Researcher: The target is a DUF1508 domain-containing protein: MSSRKYTIKTWYSYNVFGADEHYCVGLYRDGKHINTWSYSTFLSSSLAHRRAEKRIAALRHTYDATVE

The starting binder is an antibody Fv, numbered sequentially along each chain: VH: EVKLLESGPGLVQPSQTLSLTCTVSGFSLTSYGVSWVRQPPGKGLEWIAAINAAGITRYNSALKSRLSINRDTSKSQVFLKMNSLQTEDTAIYFCTRGTPDGTLDYWGPGTMVTVSS VL: DIQMTQSPPSLSASLGDKVTITCQASQDIHAALAWYQQKPGKAPRQLIRYVSILHLGTPSRFSGSGSGRDFSFSISNVASEDIASYYCLQFFNGMTFGAGTKLEIK

Predicted structure:
């Protein structure tokens, strides 16, 4: 089995089409991007963070990923 | 079908104000944003301005003092004004649809603007 | 403001080659990078968003990779229809296009 290392990064995005911050969760394998999920904080910052934490928990389970 | 179509004056003189219209169909301006991107002849792409689905505007910082972007959602139109035109503003001007995650997924064919004395 | 340095400004390839284009951001932009194709006389079209995610209709011979500040775009098995200019776009904060890469076929 190859030794693959999955990491999770989080950040805030201020793209020109968002009315607000987006809390983003990125999945990487050996430093290379696999996927990104973006959660708007416009209506509820606490909901966006809870959805992101649920995503992170699923990724930690599925990939044995570490959060940076 | 998502479509965007630019219209404008073609030829303008230095110091005048440019007015461009982007007419969209196949989506609502309350669901997607629109951005303006220009391309001088033989050169690369330059982002100019955007208006998002909520009506919030953003501008390229180098051009901001000369720009205004507005919309009429009931007519499916987005408007760009650029004051104090110079010959360096000669370019093809594109309007393009912005997605909520921040990319530009559909483009108009562009309209040429020539600034010449 | 975020600057994007794209290399090379032009490149020449034979049919069937693999070519690679790079973009470097002046700061960490995480995964907020997209790639666009512009054929001569046409509007740009989106090929890739979030570094590596193919836009609908993008052939699988196109790929992207990278993270943070350093990004790559590759075309495997280059075909004549790939004659175009290619641009990266950062969309982390504001928008900045790279200067572009013109691909020619020998």
């Amino acid at each position: 089995m190859s030794s693959r290392k999955y990491t999770i990064k989080t950040w805030y995005s201020y793209n020109v089409f968002g009315a607000d911050e987006h809390y983003c969760v990125g999945l990487y394998r050996d430093g290379k991007h696999i996927n990104t999920w973006s959660y708007s904080t416009f209506l509820s910052s606490s909901l966006a963070h809870r959805r992101a934490e649920k995503r992170i928990a699923a990724l930690r389970h599925t990939y044995d990923a570490t959060v940076e | 079908e998502v479509k965007l179509l630019e219209s404008g004056p073609g030829l303008v003189q230095p110091s005048q104000t440019l007015s461009l219209t982007c007419t969209v169909s196949g989506f609502s301006l309350t669901s997607y944003g629109v951005s303006w991107v220009r391309q001088p002849p033989g050169k690369g792409l330059e982002w100019i301005a955007a208006i998002n689905a909520a009506g919030i505007t953003r501008y390229n910082s180098a051009l901001k003092s000369r720009l205004s972007i507005n919309r009429d959602t009931s007519k499916s139109q987005v408007f760009l004004k650029m004051n104090s035109l110079q010959t360096e503003d000669t370019a093809i001007y594109f309007c393009t649809r912005g997605t909520p995650d921040g990319t530009l997924d559909y483009w108009g064919p562009g309209t040429m603007v020539t600034v010449s004395s | 403001d975020i600057q994007m340095t794209q290399s090379p400004p032009s490149l020449s390839a034979s049919l069937g080659d693999k070519v690679t284009i790079t973009c470097q951001a002046s700061q960490d932009i995480h995964a907020a990078l997209a790639w666009y194709q512009q054929k001569p006389g046409k509007a740009p079209r989106q090929l890739i968003r979030y570094v590596s995610i193919l836009h609908l209709g993008t052939p699988s011979r196109f790929s992207g990779s990278g993270s943070g500040r350093d990004f790559s775009f590759s075309i495997s098995n280059v075909a004549s229809e790939d004659i175009a200019s290619y641009y990266c776009l950062q969309f982390f904060n504001g928008m900045t296009f790279g200067a572009g890469t013109k691909l020619e076929i020998k």

Where do they meet?

Modeller: The heavy chain and light-chain M95 surround V16 and F17 in a target loop. The light chain also lies across strands carrying target W11, S13, Y28, H33 and T36. All structures and binding effects here are computed predictions, not laboratory measurements.

Researcher: What does heavy-chain V34S with light-chain H30D do?

Modeller: Heavy-chain V34 grazes target F17, and light-chain H30 rests against target W11. The variant is predicted to bind worse than the parent sequence, meaning the best design so far. It has no reliable placement on the target, so contacts cannot explain why.

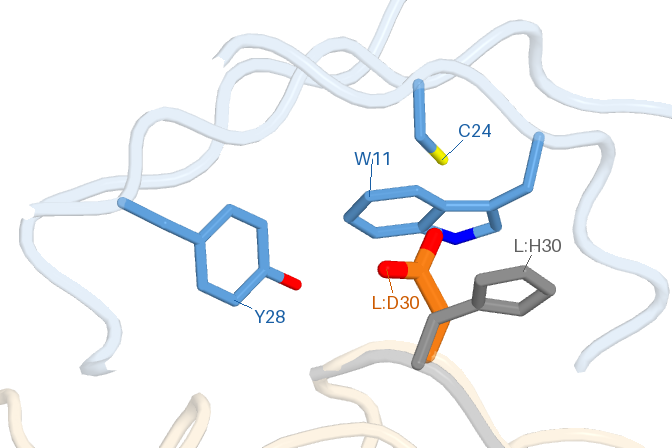
Light-chain H30D, overlaid on the parent complex, with the old side chain gray, the new one orange, and target W11, C24 and Y28 blue. In every panel, a dashed line is a polar contact in that particular model; the discussion ignores those that don't recur across predictions.

Researcher: And heavy-chain G98T with light-chain Y50D/F92N?

Modeller: Heavy-chain G98 skims target F17. Light-chain Y50 contacts target H33 and T36, while light-chain F92 covers target W11 and S13 and pairs backbones with Y14. Computed binding goes down. The arrangement is uncertain, so lost aromatic packing is only a possible cause.

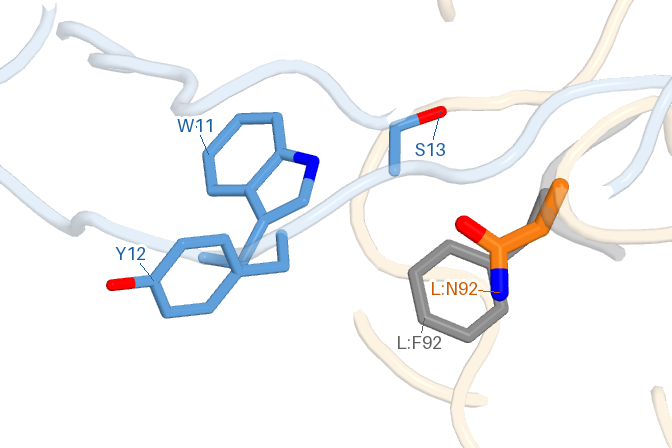
Light-chain F92N beside target W11, Y12 and S13.

Researcher: What about light-chain S52N/F92Y?

Modeller: S52 hydrogen-bonds to the side chain and backbone of target H33, and F92 lies over target W11 and S13. The pair is predicted to improve binding and joins the parent sequence. N52 bridges target H33 and the I34 backbone. Y92 adds packing against target Y14 and a backbone bond with N15. Light-chain N93 also reaches Y14, though heavy-chain I56 leaves target A19. Either substitution could supply the gain.

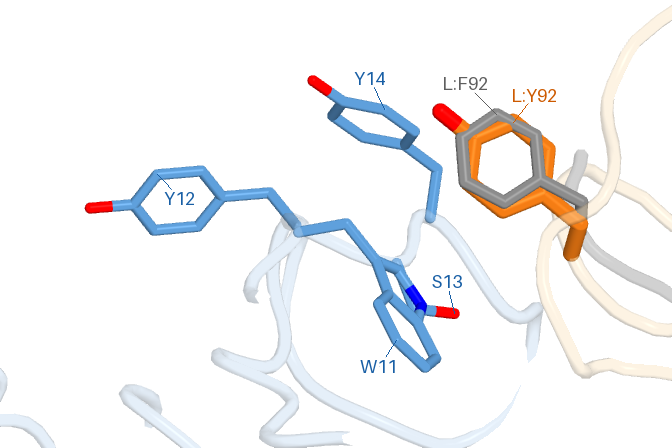
Light-chain F92Y beside target W11, S13 and Y14.

Researcher: How does heavy-chain N52Y/D101N with light-chain I53R fare?

Modeller: Heavy-chain N52 contacts target F17 and bonds to the G18 backbone. Heavy-chain D101 brushes target N15 and S38, and light-chain I53 brushes target I34 and N35. This is expected to be a much weaker binder. No dependable complex emerges, leaving the cause open.

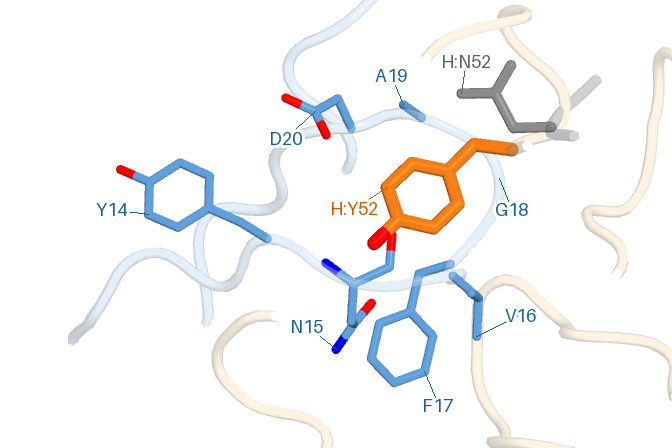
Heavy-chain N52Y beside the target loop around F17 and G18.

Researcher: And heavy-chain G33I with light-chain Y92P?

Modeller: G33 hardly reaches target F17, while Y92 lies along target W11, S13 and Y14. The variant is predicted to impair binding. Isoleucine meets F17, but heavy-chain S35 loses it. Proline keeps only the backbone bond to target N15. It lacks both an aromatic ring and a backbone NH, which plausibly explains the lost packing and Y14 bond.

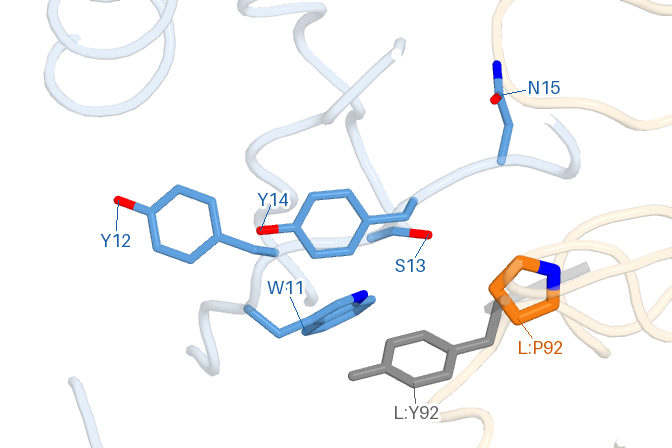
Light-chain Y92P beside target W11, S13, Y14 and N15.

Researcher: What happens with light-chain A32E/G94T?

Modeller: A32 has no consistent contact, and G94 grazes target Y14 and V16. Computed binding goes up, and both substitutions carry forward. E32 lies against target W11 and S13 and hydrogen-bonds to both, as a carboxylate can with an indole NH and a hydroxyl. T94 remains peripheral, so glutamate looks the likelier contributor, though it is not isolated.

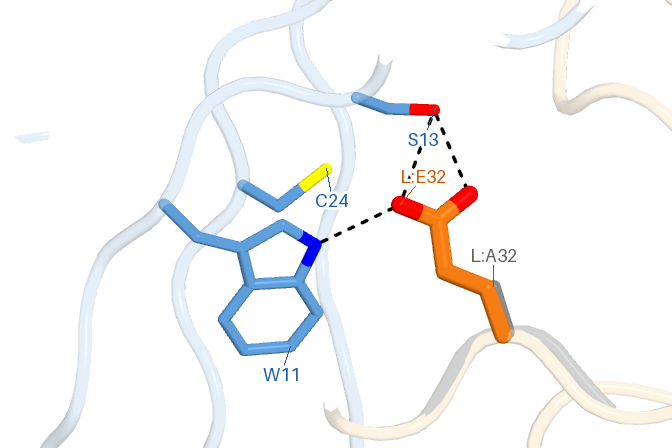
Light-chain A32E beside target W11, S13 and C24.

Researcher: And light-chain A31G/N52G?

Modeller: A31 nestles against target W11 and H33, and N52 bridges target H33 and I34. The variant is predicted to bind far worse. Both glycines merely skim H33, and light-chain S67 loses target Y28 and G31. Removing these side chains probably loosens the fit against the strands.

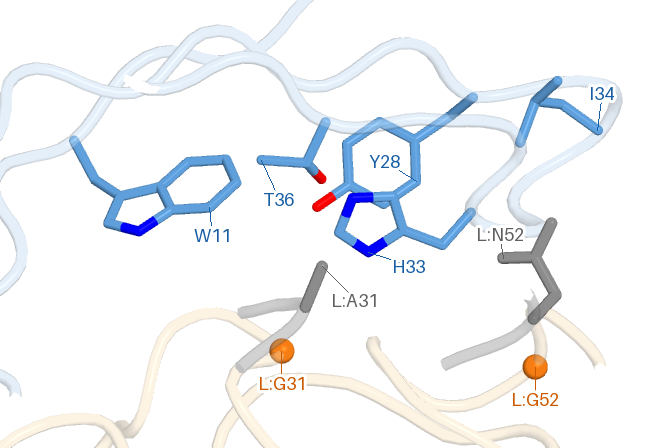
Light-chain A31G/N52G beside target W11, Y28, H33 and I34.

Researcher: What about heavy-chain D101Y with light-chain N52R?

Modeller: D101 lightly touches target N15, and N52 makes that same bridge. Computed binding goes down sharply. The tyrosine stays marginal. Arginine lies against target I34 and bonds to its backbone but loses H33, suggesting that it is too long to engage both.

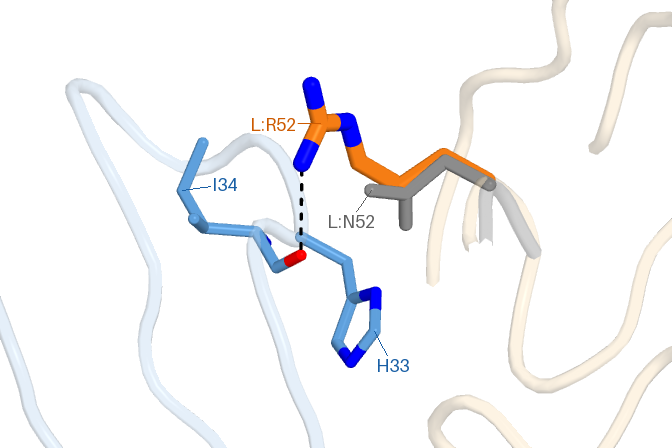
Light-chain N52R beside target H33 and I34.

Researcher: How about light-chain V51Y/Y92L?

Modeller: V51 leans on target H33, and Y92 on target W11, S13 and Y14. The pair is predicted to be very harmful. Leucine keeps the backbone bonds but packs only against S13. Y51 gains a bond to the H33 backbone, while light-chain N52 loses target I34 and light-chain S67 loses target Y28. Crowding near H33 and lost aromatic coverage may both matter.

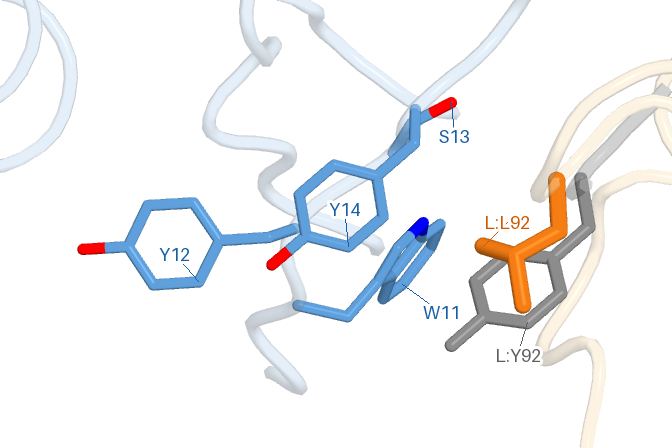
Light-chain Y92L beside target W11, S13 and Y14.

Researcher: And light-chain N52R/I53F?

Modeller: N52 links target H33 and I34, while I53 skims target I34 and N35. This is expected to be a far weaker binder. Phenylalanine settles against N35, but arginine again holds I34 without H33, and light-chain E32 loses packing against target W11. Both R52 variants point toward the missing H33 bond, although neither isolates it.

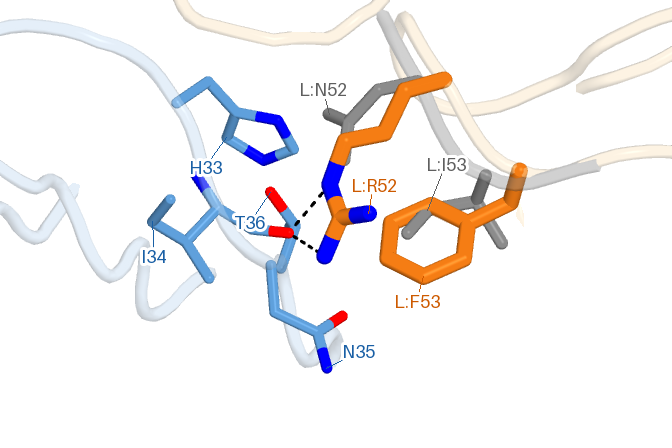
Light-chain N52R/I53F beside target H33, I34 and N35.

Researcher: What does light-chain N52S/Y92F do?

Modeller: It restores the starting residues where N52 bridges target H33 and I34 and Y92 covers target W11, S13 and Y14. It is predicted to impair binding. Phenylalanine keeps tyrosine's contacts, whereas serine bonds only to H33. That suggests the I34 bond matters, without excluding a role for the tyrosine hydroxyl.

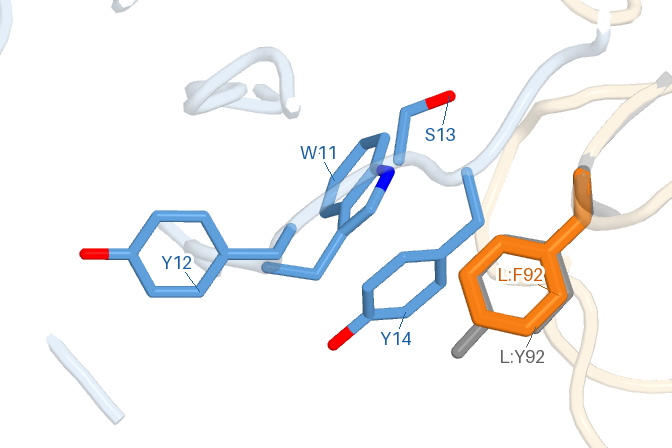
Light-chain Y92F beside target W11, S13 and Y14.

Researcher: And light-chain Y50F/V51Y/Y92F?

Modeller: Y50 touches target T36 and bonds through its backbone to H33. V51 also meets H33, and Y92 covers target W11, S13 and Y14. Computed binding goes down steeply. F92 keeps its contacts and adds a bond to S13, but F50 loses the H33 bond. As in the other V51Y variant, light-chain N52 loses target I34 and light-chain S67 loses target Y28, so a bulky ring at 51 may displace its neighbours.

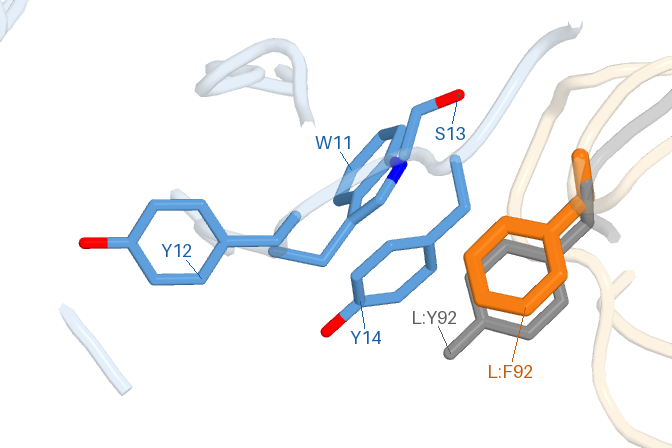
Light-chain Y92F beside target W11, Y12, S13 and Y14.

Researcher: What about heavy-chain A50N with light-chain D28E?

Modeller: A50 sits against target V16 and F17, and D28 forms a salt bridge with target K9. Predicted binding is about unchanged, and the parent sequence stays. Asparagine keeps the packing and adds a bond to the V16 backbone, but the salt bridge and some packing elsewhere disappear. Gains and losses may cancel.

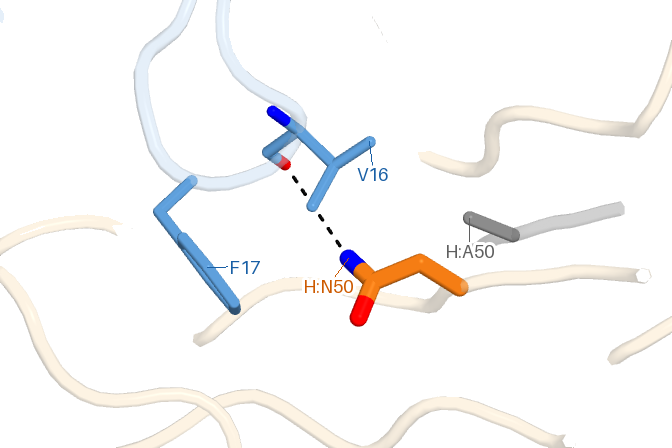
Heavy-chain A50N beside target V16 and F17.

Researcher: How does light-chain E32V/T94G fare?

Modeller: E32 hydrogen-bonds to target W11 and S13, while T94 grazes target Y14 and V16. The variant is predicted to bind worse. Valine touches W11 but makes neither bond, and light-chain Y92 loses its packing against target Y14 and its N15 bond. Position 94 stays peripheral, which suggests that the polar contacts at 32 matter.

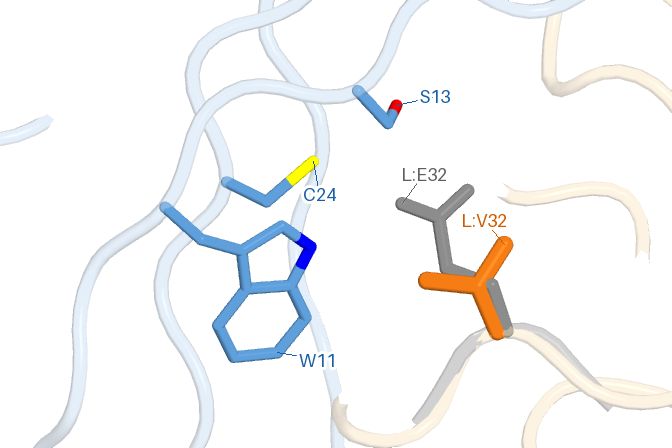
Light-chain E32V beside target W11, S13 and C24.

Researcher: And heavy-chain L104Y with light-chain A31Y?

Modeller: L104 contacts target F17, and A31 fits against target W11 and H33. The pair is predicted to impair binding greatly. Y104 still meets F17, but Y31 trades H33 for target Y28. Light-chain E32 and V51 lose their packing, so tyrosine may be too large for position 31.

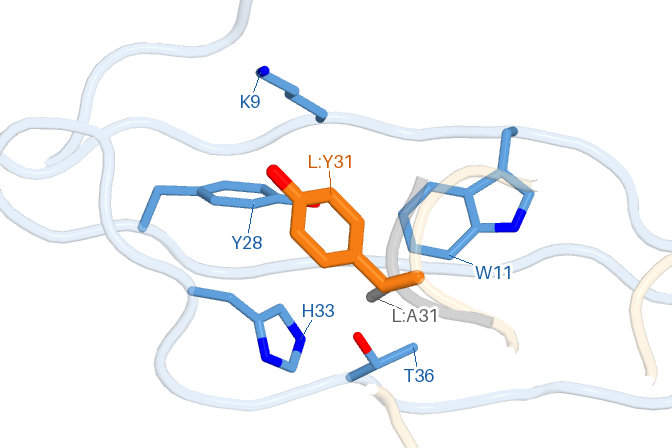
Light-chain A31Y beside target W11, Y28 and H33.

Researcher: What happens with heavy-chain A53F/I56G/P100I?

Modeller: In this parent sequence, A53 has no stable contact, I56 touches target A19, and P100 skims target N15, G18 and H22. The variant is predicted to bind better, and all three substitutions are kept. F53 reaches target A19 and F42, I100 rests against H22, and G56 makes no lasting contact. The new hydrophobic packing probably outweighs that loss, though individual contributions are unresolved.

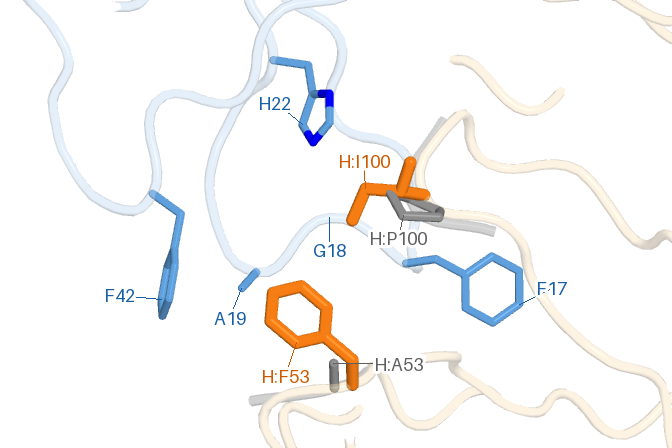
Heavy-chain A53F/P100I beside target A19, H22 and F42.

Researcher: And heavy-chain G102V with light-chain N52T?

Modeller: G102 brushes target N15 and F17, and N52 bridges target H33 and I34. Computed binding goes down. Valine makes no steady contact, and threonine holds H33 but misses I34. New bonds elsewhere, to target N15 and S38, apparently do not compensate.

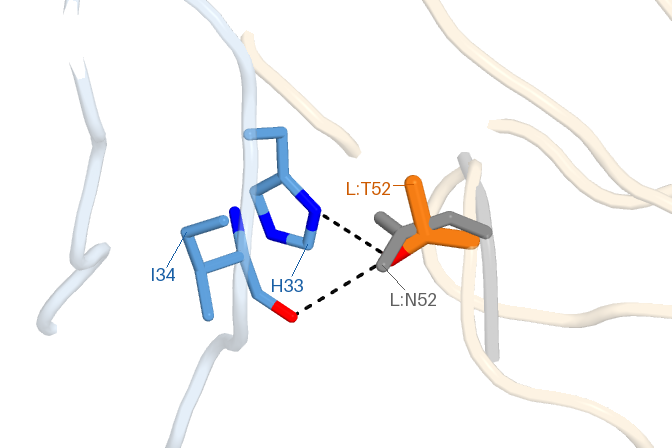
Light-chain N52T beside target H33 and I34.

Researcher: Which design is best overall?

Modeller: It combines heavy-chain A53F/I56G/P100I with light-chain A32E/S52N/F92Y/G94T. Its interface is confidently modelled, and it is predicted to bind far better than the start: VH: EVKLLESGPGLVQPSQTLSLTCTVSGFSLTSYGVSWVRQPPGKGLEWIAAINFAGGTRYNSALKSRLSINRDTSKSQVFLKMNSLQTEDTAIYFCTRGTIDGTLDYWGPGTMVTVSS VL: DIQMTQSPPSLSASLGDKVTITCQASQDIHAELAWYQQKPGKAPRQLIRYVNILHLGTPSRFSGSGSGRDFSFSISNVASEDIASYYCLQFYNTMTFGAGTKLEIK

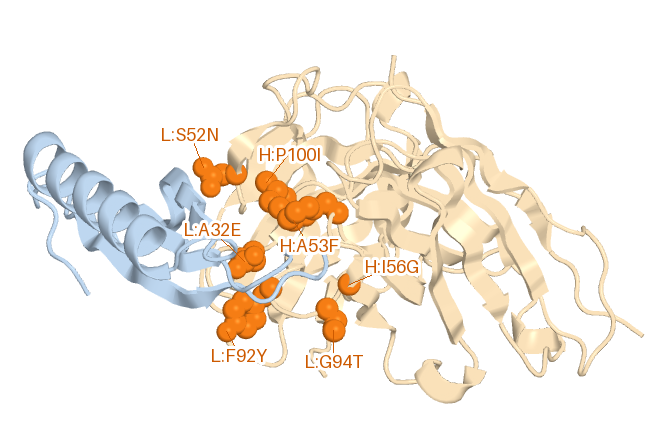
The final complex, with the target pale blue, the binder pale orange, and side chains that differ from the start as orange spheres.

Researcher: What does this target want from a binder?

Modeller: Along the strands, the predictions favor well-placed hydrogen bonds and aromatic cover. That means light-chain glutamate at 32 for target W11 and S13, light-chain asparagine at 52 to bridge target H33 and I34, and light-chain tyrosine at 92 over target W11, S13 and Y14. Compact light-chain A31 and V51 suit the space beside target H33.

Around the loop, they favor keeping target V16 and F17 enclosed by heavy-chain S35, W47, A50, N52, R58 and L104 and light-chain M95. Hydrophobic side chains at heavy-chain 53 and 100 extend the interface to target A19, F42 and H22.

In the light chain, they disfavor glycine or tyrosine at 31, valine at 32, tyrosine at 51, proline or leucine at 92, and replacements at 52 that break the bridge. Because every variant combines substitutions, these preferences for single positions remain inferences.